# Shaping a minibinder against a cyanobacterial NUDIX hydrolase

The starting design was a 63-residue minibinder that lay along a strand of its target, a NUDIX hydrolase from Cyanophyceae.

Target sequence: MEILKRDRVFSTPWFNIIAKTLNSGNPNEPYYALELHDYAVIVPLTPNQELVLVRQYRPAVETYTLELPSGHVEPGEDPQNTARRELREETGYDAGELEFLGDFVPDTGRFSNKMWCYFAPNVTPNALGARPEENIEVILCPPQDFLNLVRQNQFNHALHLAPILLALLGEKLLPLEQIRMREENVNES

Starting binder sequence: VRPPPLSDEFIAKVRKRLAEIHGGEPKQIQISLPSDDDPDETDDEYIDRMIKAGRIRSLDGPN

The two are predicted to dock like this:
């Protein structure tokens, strides 16, 4: 299967719609995809073993959501620097070292971007007192309590669960034996 | 148990109380979990206790 041509058929400041003509199927029915900037996401942990999360209003879903610090990778920006910048801007925390967790494809059906994910141990408040300009609540959450939020559907950001899974599998947040499933009957597994 | 402390109503009460204490609406707040619930506390009593413990605070100001 080949892409014969790509036409930008709609543009906004945040994304473009691309019509892709394939060498198979009906040539008058292109495959539509969104072209948008990559995301960078960071899993930040304080020395006191608290995840640094954000709560903000999302117009796309018309509600407040609990999320990891994240944002767009700007043209020419290294995703690692995006993760540091977004952490500082949204929470006022600085990362020291970063560990790359992986890159993900947010939506293989419609999106052409990547999500670059990092883990940051030992994040600390910015010494210069940086303040975010957005109305964002900062939530400090120990990993065990975070797992309870996930179980209760209080952290339901699908894309942000992916780097959390990798951090858990790598024991960055908790030893694996301390991760507990909800105690249920056997049919629920 | 108390509903999760991240409800819109709870956050609005937190912002109101911090505004009273600091003389202005906070742009950003910080809440440290877990919530140590006492079923006999009102939301207002709980918020004051959490503020005294430094587990609810405004991030505005000189720093």
């Amino acid at each position: 299967m080949e892409i014969l041509k790509r036409d930008r058929v709609f543009s906004t400041p945040w994304f473009n719609i691309i019509a892709k003509t394939l060498n198979s199927g009906n040539p008058n029915e292109p495959y539509y995809a969104l072209e948008l900037h990559d995301y960078a996401v960071i899993v930040p942990l304080t020395p006191n073993q608290e995840l640094v999360l954000v709560r903000q209003y999302r117009p796309a879903v018309e509600t407040y959501t609990l999320e990891l610090p994240s944002g767009h990778v700007e043209p020419g920006e290294d995703p690692q620097n995006t993760a540091r910048r977004e952490l500082r801007e949204e929470t006022g925390y600085d990362a020291g070292e970063l560990e790359f967790l992986g890159d993900f494809v947010p939506d293989t059906g419609r999106f052409s971007n990547k999500m670059w994910c990092y883990f940051a141990p030992n994040v600390t408040p910015n010494a210069l007192g940086a303040r975010p300009e957005e109305n964002i609540e900062v939530i400090l959450c120990p990993p065990q309590d975070f797992l309870n939020l996930v179980r209760q559907n209080q952290f339901n950001h699908a894309l942000h669960l992916a780097p959390i899974l990798l951090a858990l599998l790598g024991e960055k947040l908790l030893p694996l034996e301390q991760i507990r499933m909800r105690e249920e009957n056997v049919n629920e597994s | 148990v108390r509903p999760p402390p991240l409800s819109d109503e709870f956050i609005a009460k937190v912002r109101k109380r911090l505004a009273e204490i600091h003389g202005g609406e906070p742009k950003q707040i910080q809440i440290s979990l877990p919530s140590d619930d006492d079923p006999d506390e009102t939301d207002d009593e709980y918020i004051d206790r959490m503020i005294k413990a430094g587990r609810i605070r405004s991030l505005d100001g000189p720093n």

Every complex described here was modeled and every binding outcome predicted from those models, with nothing measured.

The binder's first strand and the loop after it formed backbone hydrogen bonds, through Ile29, Ile31 and Leu33, with target Val138 and Leu140. Alongside, its first helix supplied two salt bridges, Asp8 to target Arg55 and Arg15 to target Glu137. Each round altered the baseline, meaning the best design up to that point.

## 1. I29R and N63Q

Binder Ile29, in the first strand, lay against target Glu137 while its backbone paired with Val138. The binder's terminal Asn63 only grazed target Gly129 and Arg131. Together the changes were computed to be strongly unfavorable.

No reliable binding arrangement emerged. One possible reason is that β-branched isoleucine supports a strand better than flexible arginine does.

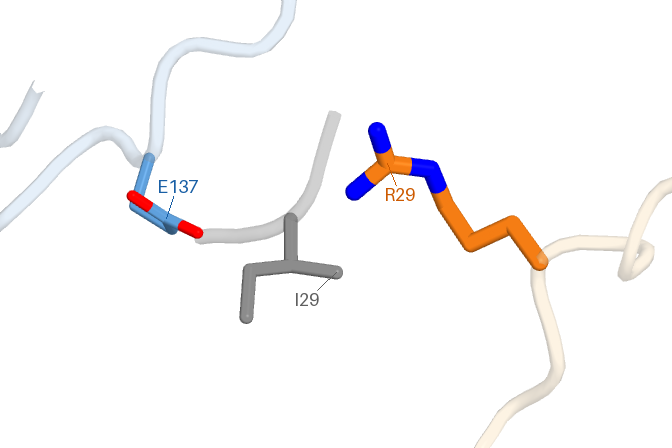
I29R beside target Glu137, overlaid on the baseline pose, with the old side chain gray, the new one orange and the target blue. These views use one predicted model apiece and draw its polar contacts as dashes; a bond that most other predictions lack is treated as absent in the text.

## 2. R15L and D60M

Arg15 tied the binder's first helix to target Glu137, whereas its loop residue Asp60 merely brushed target Arg131. The variant was a much poorer predicted binder.

It could not be placed on the target with confidence. Leucine cannot form a salt bridge, making R15L the likelier cause, although neither change was tested alone.

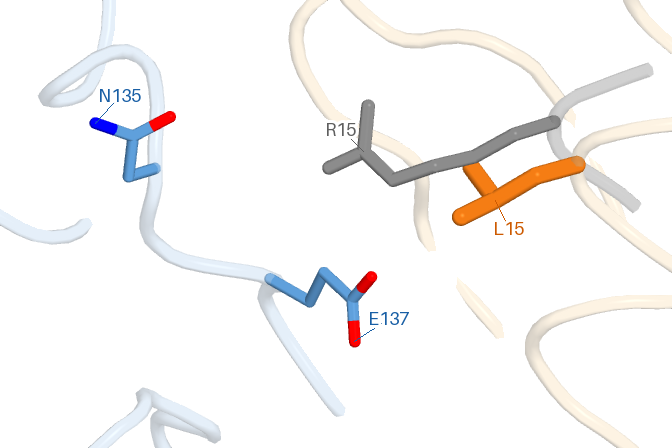
R15L with target Asn135 and Glu137.

## 3. L6Y, R15L and L59A

Binder Leu6, in the opening loop, touched target Ile139 and hydrogen-bonded through its backbone to target Arg55. Binder Arg15 paired with target Glu137, and Leu59, in the binder's tail, covered target Val138. The combination was predicted to be severely deleterious.

The modeling gave no dependable complex. The recurrence of R15L strengthened the suspicion that the salt bridge mattered, though replacing either leucine may also have hurt.

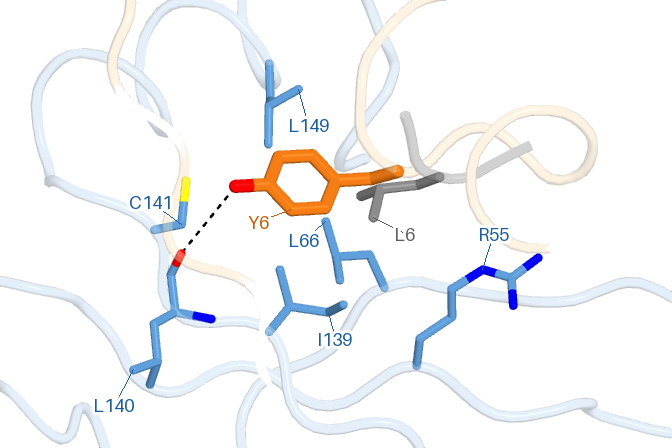
L6Y among target Arg55, Leu66, Ile139 and Leu149.

## 4. I29Q and P34V

This round replaced binder Ile29, against target Glu137, and binder Pro34, a loop residue skimming target Asp145. Predicted binding was far poorer.

The binder's position was too uncertain to read contacts. Two polar replacements for Ile29 had now fared similarly, hinting at a preference for a hydrophobic strand former, but each came with another change.

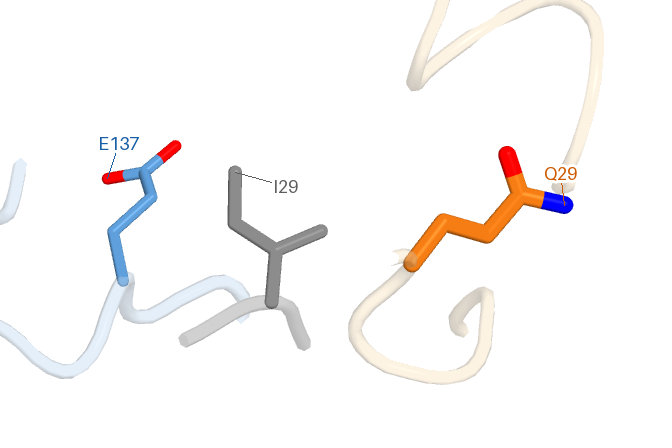
I29Q near target Glu137, superimposed on the baseline pose.

## 5. Q28R and L33W

Gln28, in the binder's first strand, hydrogen-bonded to the backbones of target Glu90 and Ile136 and touched Pro132, Ile136 and Val138. Beyond the strand's other end, binder Leu33 rested on target Ile139 and Cys141. The pair was computed to be favorable and entered the baseline.

Arg28 contacted target Pro132 and bonded to its backbone, despite the like charge of target Arg131 nearby. Trp33 kept the backbone pairing with target Leu140 and touched Cys141 and Leu149. Its broad ring plausibly covered more hydrophobic surface, but the credit could not be divided.

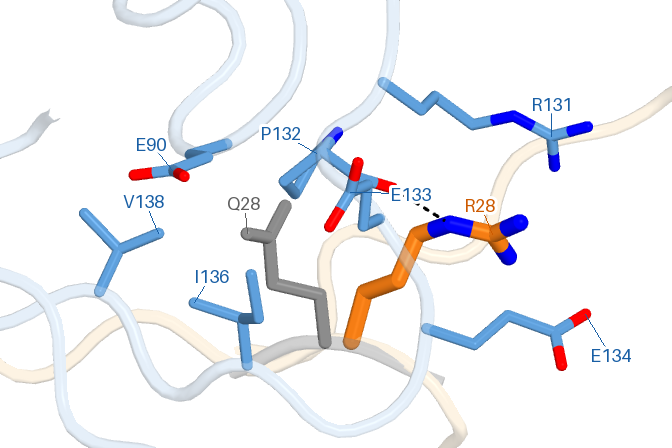
Q28R with target Glu90, Arg131, Pro132 and Ile136.

## 6. D8Y and I11V

On the binder's first helix, Asp8 formed a salt bridge with target Arg55, and Ile11 leaned on target Arg55 and Glu137. Replacing both gave a poorer predicted binder.

Tyr8 traded the salt bridge for contact with target Tyr64, while Val11, one carbon shorter than isoleucine, scarcely reached its two partners. Either loss could have loosened the helix's hold.

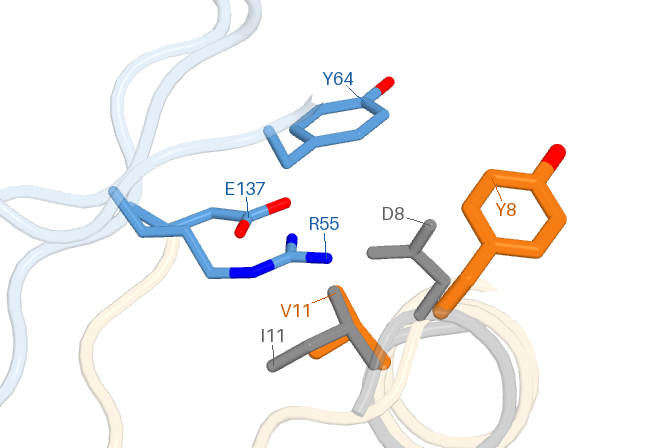
D8Y and I11V facing target Arg55, Tyr64 and Glu137.

## 7. S32D and R55M

Binder Ser32, in the first strand, lightly touched target Glu50 and Leu140. The binder's own Arg55, in a loop, had no persistent target contact. These changes were predicted to be highly deleterious.

Asp32 lay against target Leu140 but brought a negative charge close to Glu50. Met55 found no lasting partner, and binder Pro34 lost contact with target Asp145. Repulsion from Glu50 was a likely cause, perhaps worsened by removing the arginine's positive charge.

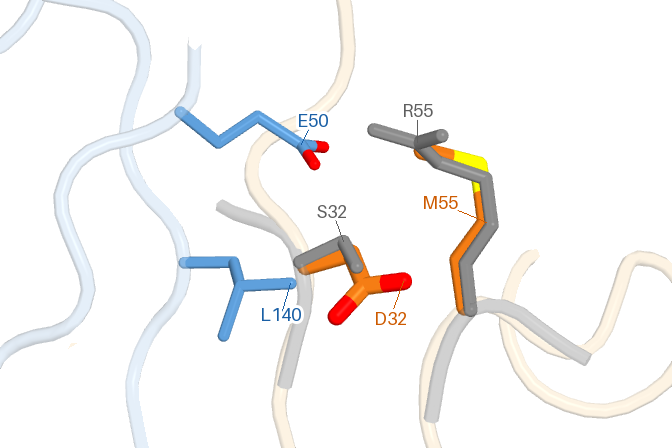
Binder changes S32D and R55M with target Glu50 and Leu140.

## 8. I11V, Q30Y and G61V

Binder Ile11 sat against target Arg55 and Glu137. In the binder's strand, Gln30 hydrogen-bonded to target Tyr93 and touched Val138 and Leu140, while in its tail Gly61 grazed target Arg131. The computed effect was very unfavorable.

Val11 retained only target Arg55, Val61 made no stable contact, and Tyr30 met target Glu50, Leu140 and Pro142. The strand pairing slipped by two residues, so binder Lys27 and Ile29 now bonded to target Val138 and Leu140. The bulky tyrosine may have fitted the original alignment poorly.

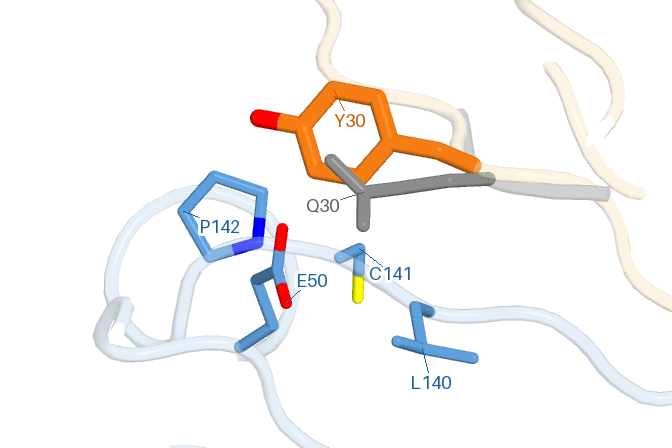
Q30Y with target Glu50, Leu140 and Pro142, the earlier binder overlaid on the variant's pose.

## 9. L6M, R28V and I29K

Binder Leu6 contacted target Ile139, while the strand residues Arg28 and Ile29 met target Pro132 and Glu137, respectively. Changing all three produced a far poorer predicted binder.

With no trustworthy placement, contacts offered no explanation. Every variant lacking Ile29 had ended this way, even those offering a positive charge to target Glu137.

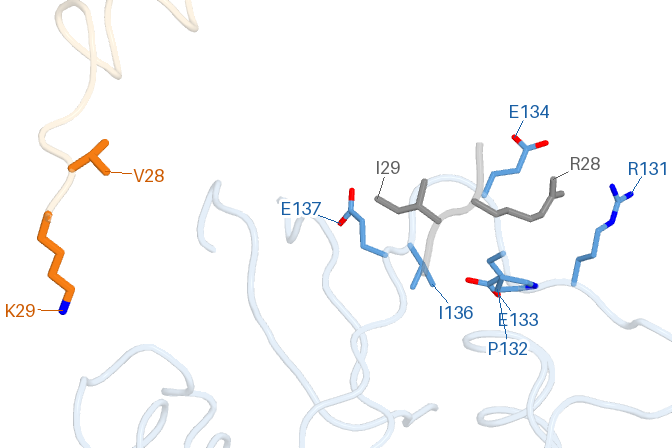
R28V and I29K laid onto the baseline pose, near target Pro132, Ile136 and Glu137.

## 10. D8E and D48E

Binder Asp8 paired with target Arg55, whereas Asp48, on the binder's second helix, had no regular target partner. Lengthening both acids was predicted to be beneficial, and both changes were carried forward.

Glu8 only brushed target Arg55 and Tyr64, and Glu48 stayed unengaged. Binder Trp33 gained contact with target Pro142, while binder Gln30 and Pro34 lost theirs with target Val138 and Asp145. These contacts did not explain the gain, though glutamate generally suits helices better than aspartate.

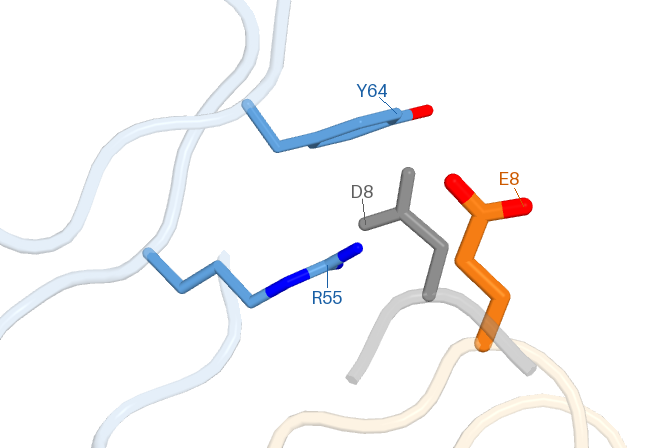
D8E beside target Arg55 and Tyr64.

## 11. I11V and R28A

Binder Ile11 still spanned target Arg55 and Glu137. In this baseline, binder Arg28 bonded to the backbones of target Glu89, Glu90 and Ala130 and lay against Glu90, Thr91, Pro132 and Val138. Shortening both side chains was computed to be sharply unfavorable.

Val11 kept only target Glu137, and Ala28 only Pro132. Binder Arg15 also lost its contacts with target Asn135 and Ile136. The smaller residues probably left both sites underfilled.

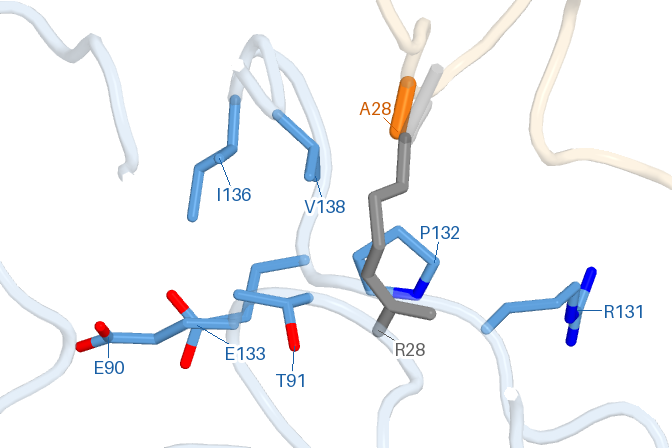
R28A among target Glu90, Thr91, Pro132 and Val138.

## 12. I31F, R57L and P62Y

Binder Ile31 rested on target Ile139, its backbone paired with Val138 and Leu140. Arg57, in the binder's second strand, skimmed target Tyr93 and Pro125, and Pro62, in its tail, grazed target Ala127. The set was predicted to be deleterious.

Phe31 kept the old contacts and added target Glu137, while Leu57 and Tyr62 had no steady partners. The binder shifted, however, and its Arg15 lost the salt bridge to Glu137. The ring may have crowded that arginine, outweighing contacts gained elsewhere.

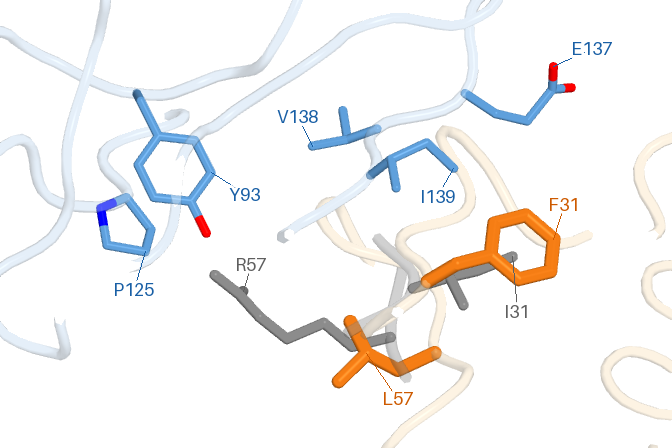
I31F and R57L with target Tyr93, Pro125, Glu137 and Ile139.

## 13. E8P and R28Q

Binder Glu8 lightly touched target Arg55 and Tyr64, and binder Arg28 held the target backbone around Glu90 and Ala130. The resulting design was a much poorer predicted binder.

Pro8 grazed target Arg55, and Gln28 kept just a hydrogen bond to the Glu90 backbone. Binder Arg15, Lys27 and Ile29 all lost hydrogen bonds to target Ile136. This end of the strand had apparently loosened, and proline may also have disturbed the helix.

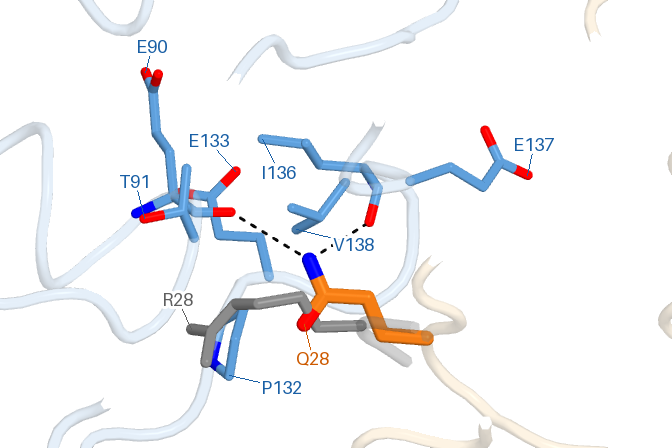
R28Q with target Glu90, Pro132 and Ile136.

## 14. P4D, R28L and S32A

Pro4, in the binder's opening loop, had no sustained target contact. In its strand, Arg28 combined backbone hydrogen bonds with packing around target Glu90 and Pro132, while Ser32 brushed target Glu50 and Leu140. This variant was a better predicted binder and became the baseline.

Asp4 remained without a partner. Leu28 nestled against target Glu90, Thr91, Ile136 and Val138, and Ala32 against Leu140. Nonpolar packing seemingly made up for arginine's hydrogen bonds, although no single change could be credited.

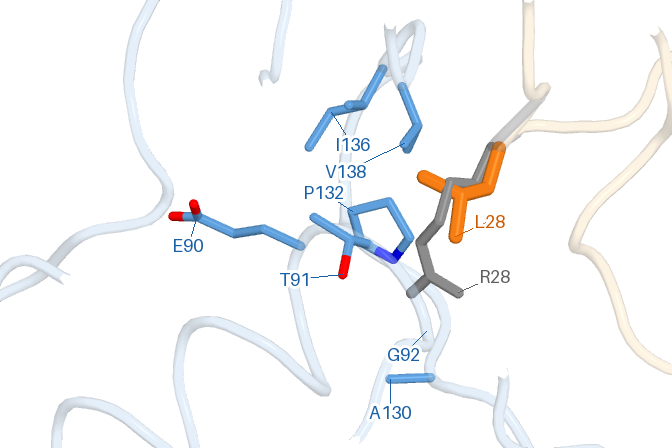
R28L among target Glu90, Thr91, Ile136 and Val138.

## 15. L6Y and I11A

Binder Leu6 occupied a hydrophobic patch of target Leu66, Ile139 and Leu149, and binder Ile11 lay across target Arg55 and Glu137. The two changes were computed to be strongly unfavorable and were not kept.

Tyr6 preserved those contacts and added a backbone hydrogen bond to target Arg55. Ala11 hardly reached either partner, and binder Trp33 lost contact with target Ile139. Thinner packing at position 11 was a plausible cause, consistent with the valine variants, though tyrosine may also have nudged Trp33 aside.

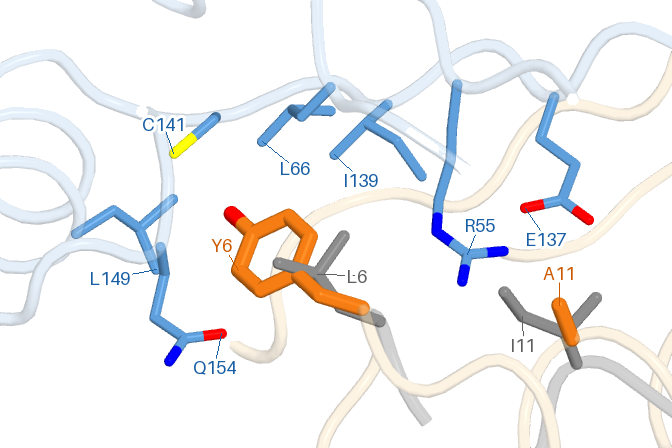
L6Y and I11A with target Arg55, Leu66, Glu137, Ile139 and Leu149.

## What the target favors

The best design came from round 14. It carried P4D, D8E, Q28L, S32A, L33W and D48E and was a far better predicted binder than the start, with a confidently modeled interface.

Final binder sequence: VRPDPLSEEFIAKVRKRLAEIHGGEPKLIQIAWPSDDDPDETDDEYIERMIKAGRIRSLDGPN

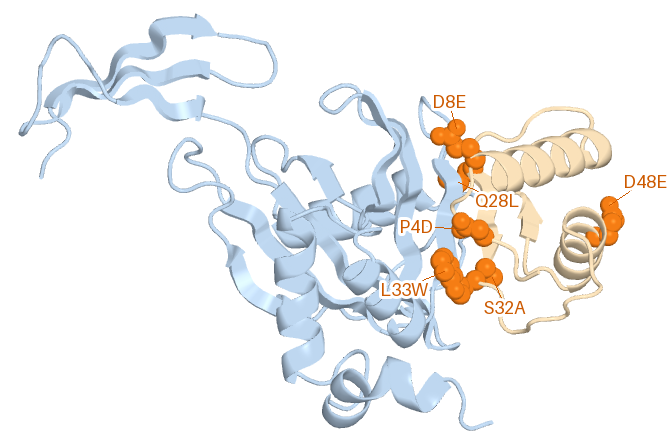
The final complex, with the target pale blue, the binder pale orange and side chains differing from the start as orange spheres.

The predictions favored a binder whose backbone, at positions 27 to 33, paired with target Ile136, Val138 and Leu140. The preferred side chains there were largely nonpolar: Leu28 against target Ile136 and Val138, isoleucines at 29 and 31, a small uncharged residue at 32, and Trp33 over target Ile139, Cys141 and Leu149. Binder Gln30 added a hydrogen bond to target Tyr93.

Around that strand, binder Leu6, Ile11 and Leu59 supplied packing. Binder Arg15, Glu8 and Arg55 formed salt bridges with target Glu137, Arg55 and Glu50, respectively, the first having the strongest support across the rounds.

The predictions disfavored designs that shortened binder Ile11, removed Arg15, made position 29 polar, put aromatic rings at 6, 30 or 31, or placed an acid at 32 beside target Glu50. Because changes always came in groups, each preference remains an inference, firmest where it recurred, as with keeping Ile11, Arg15 and Ile29.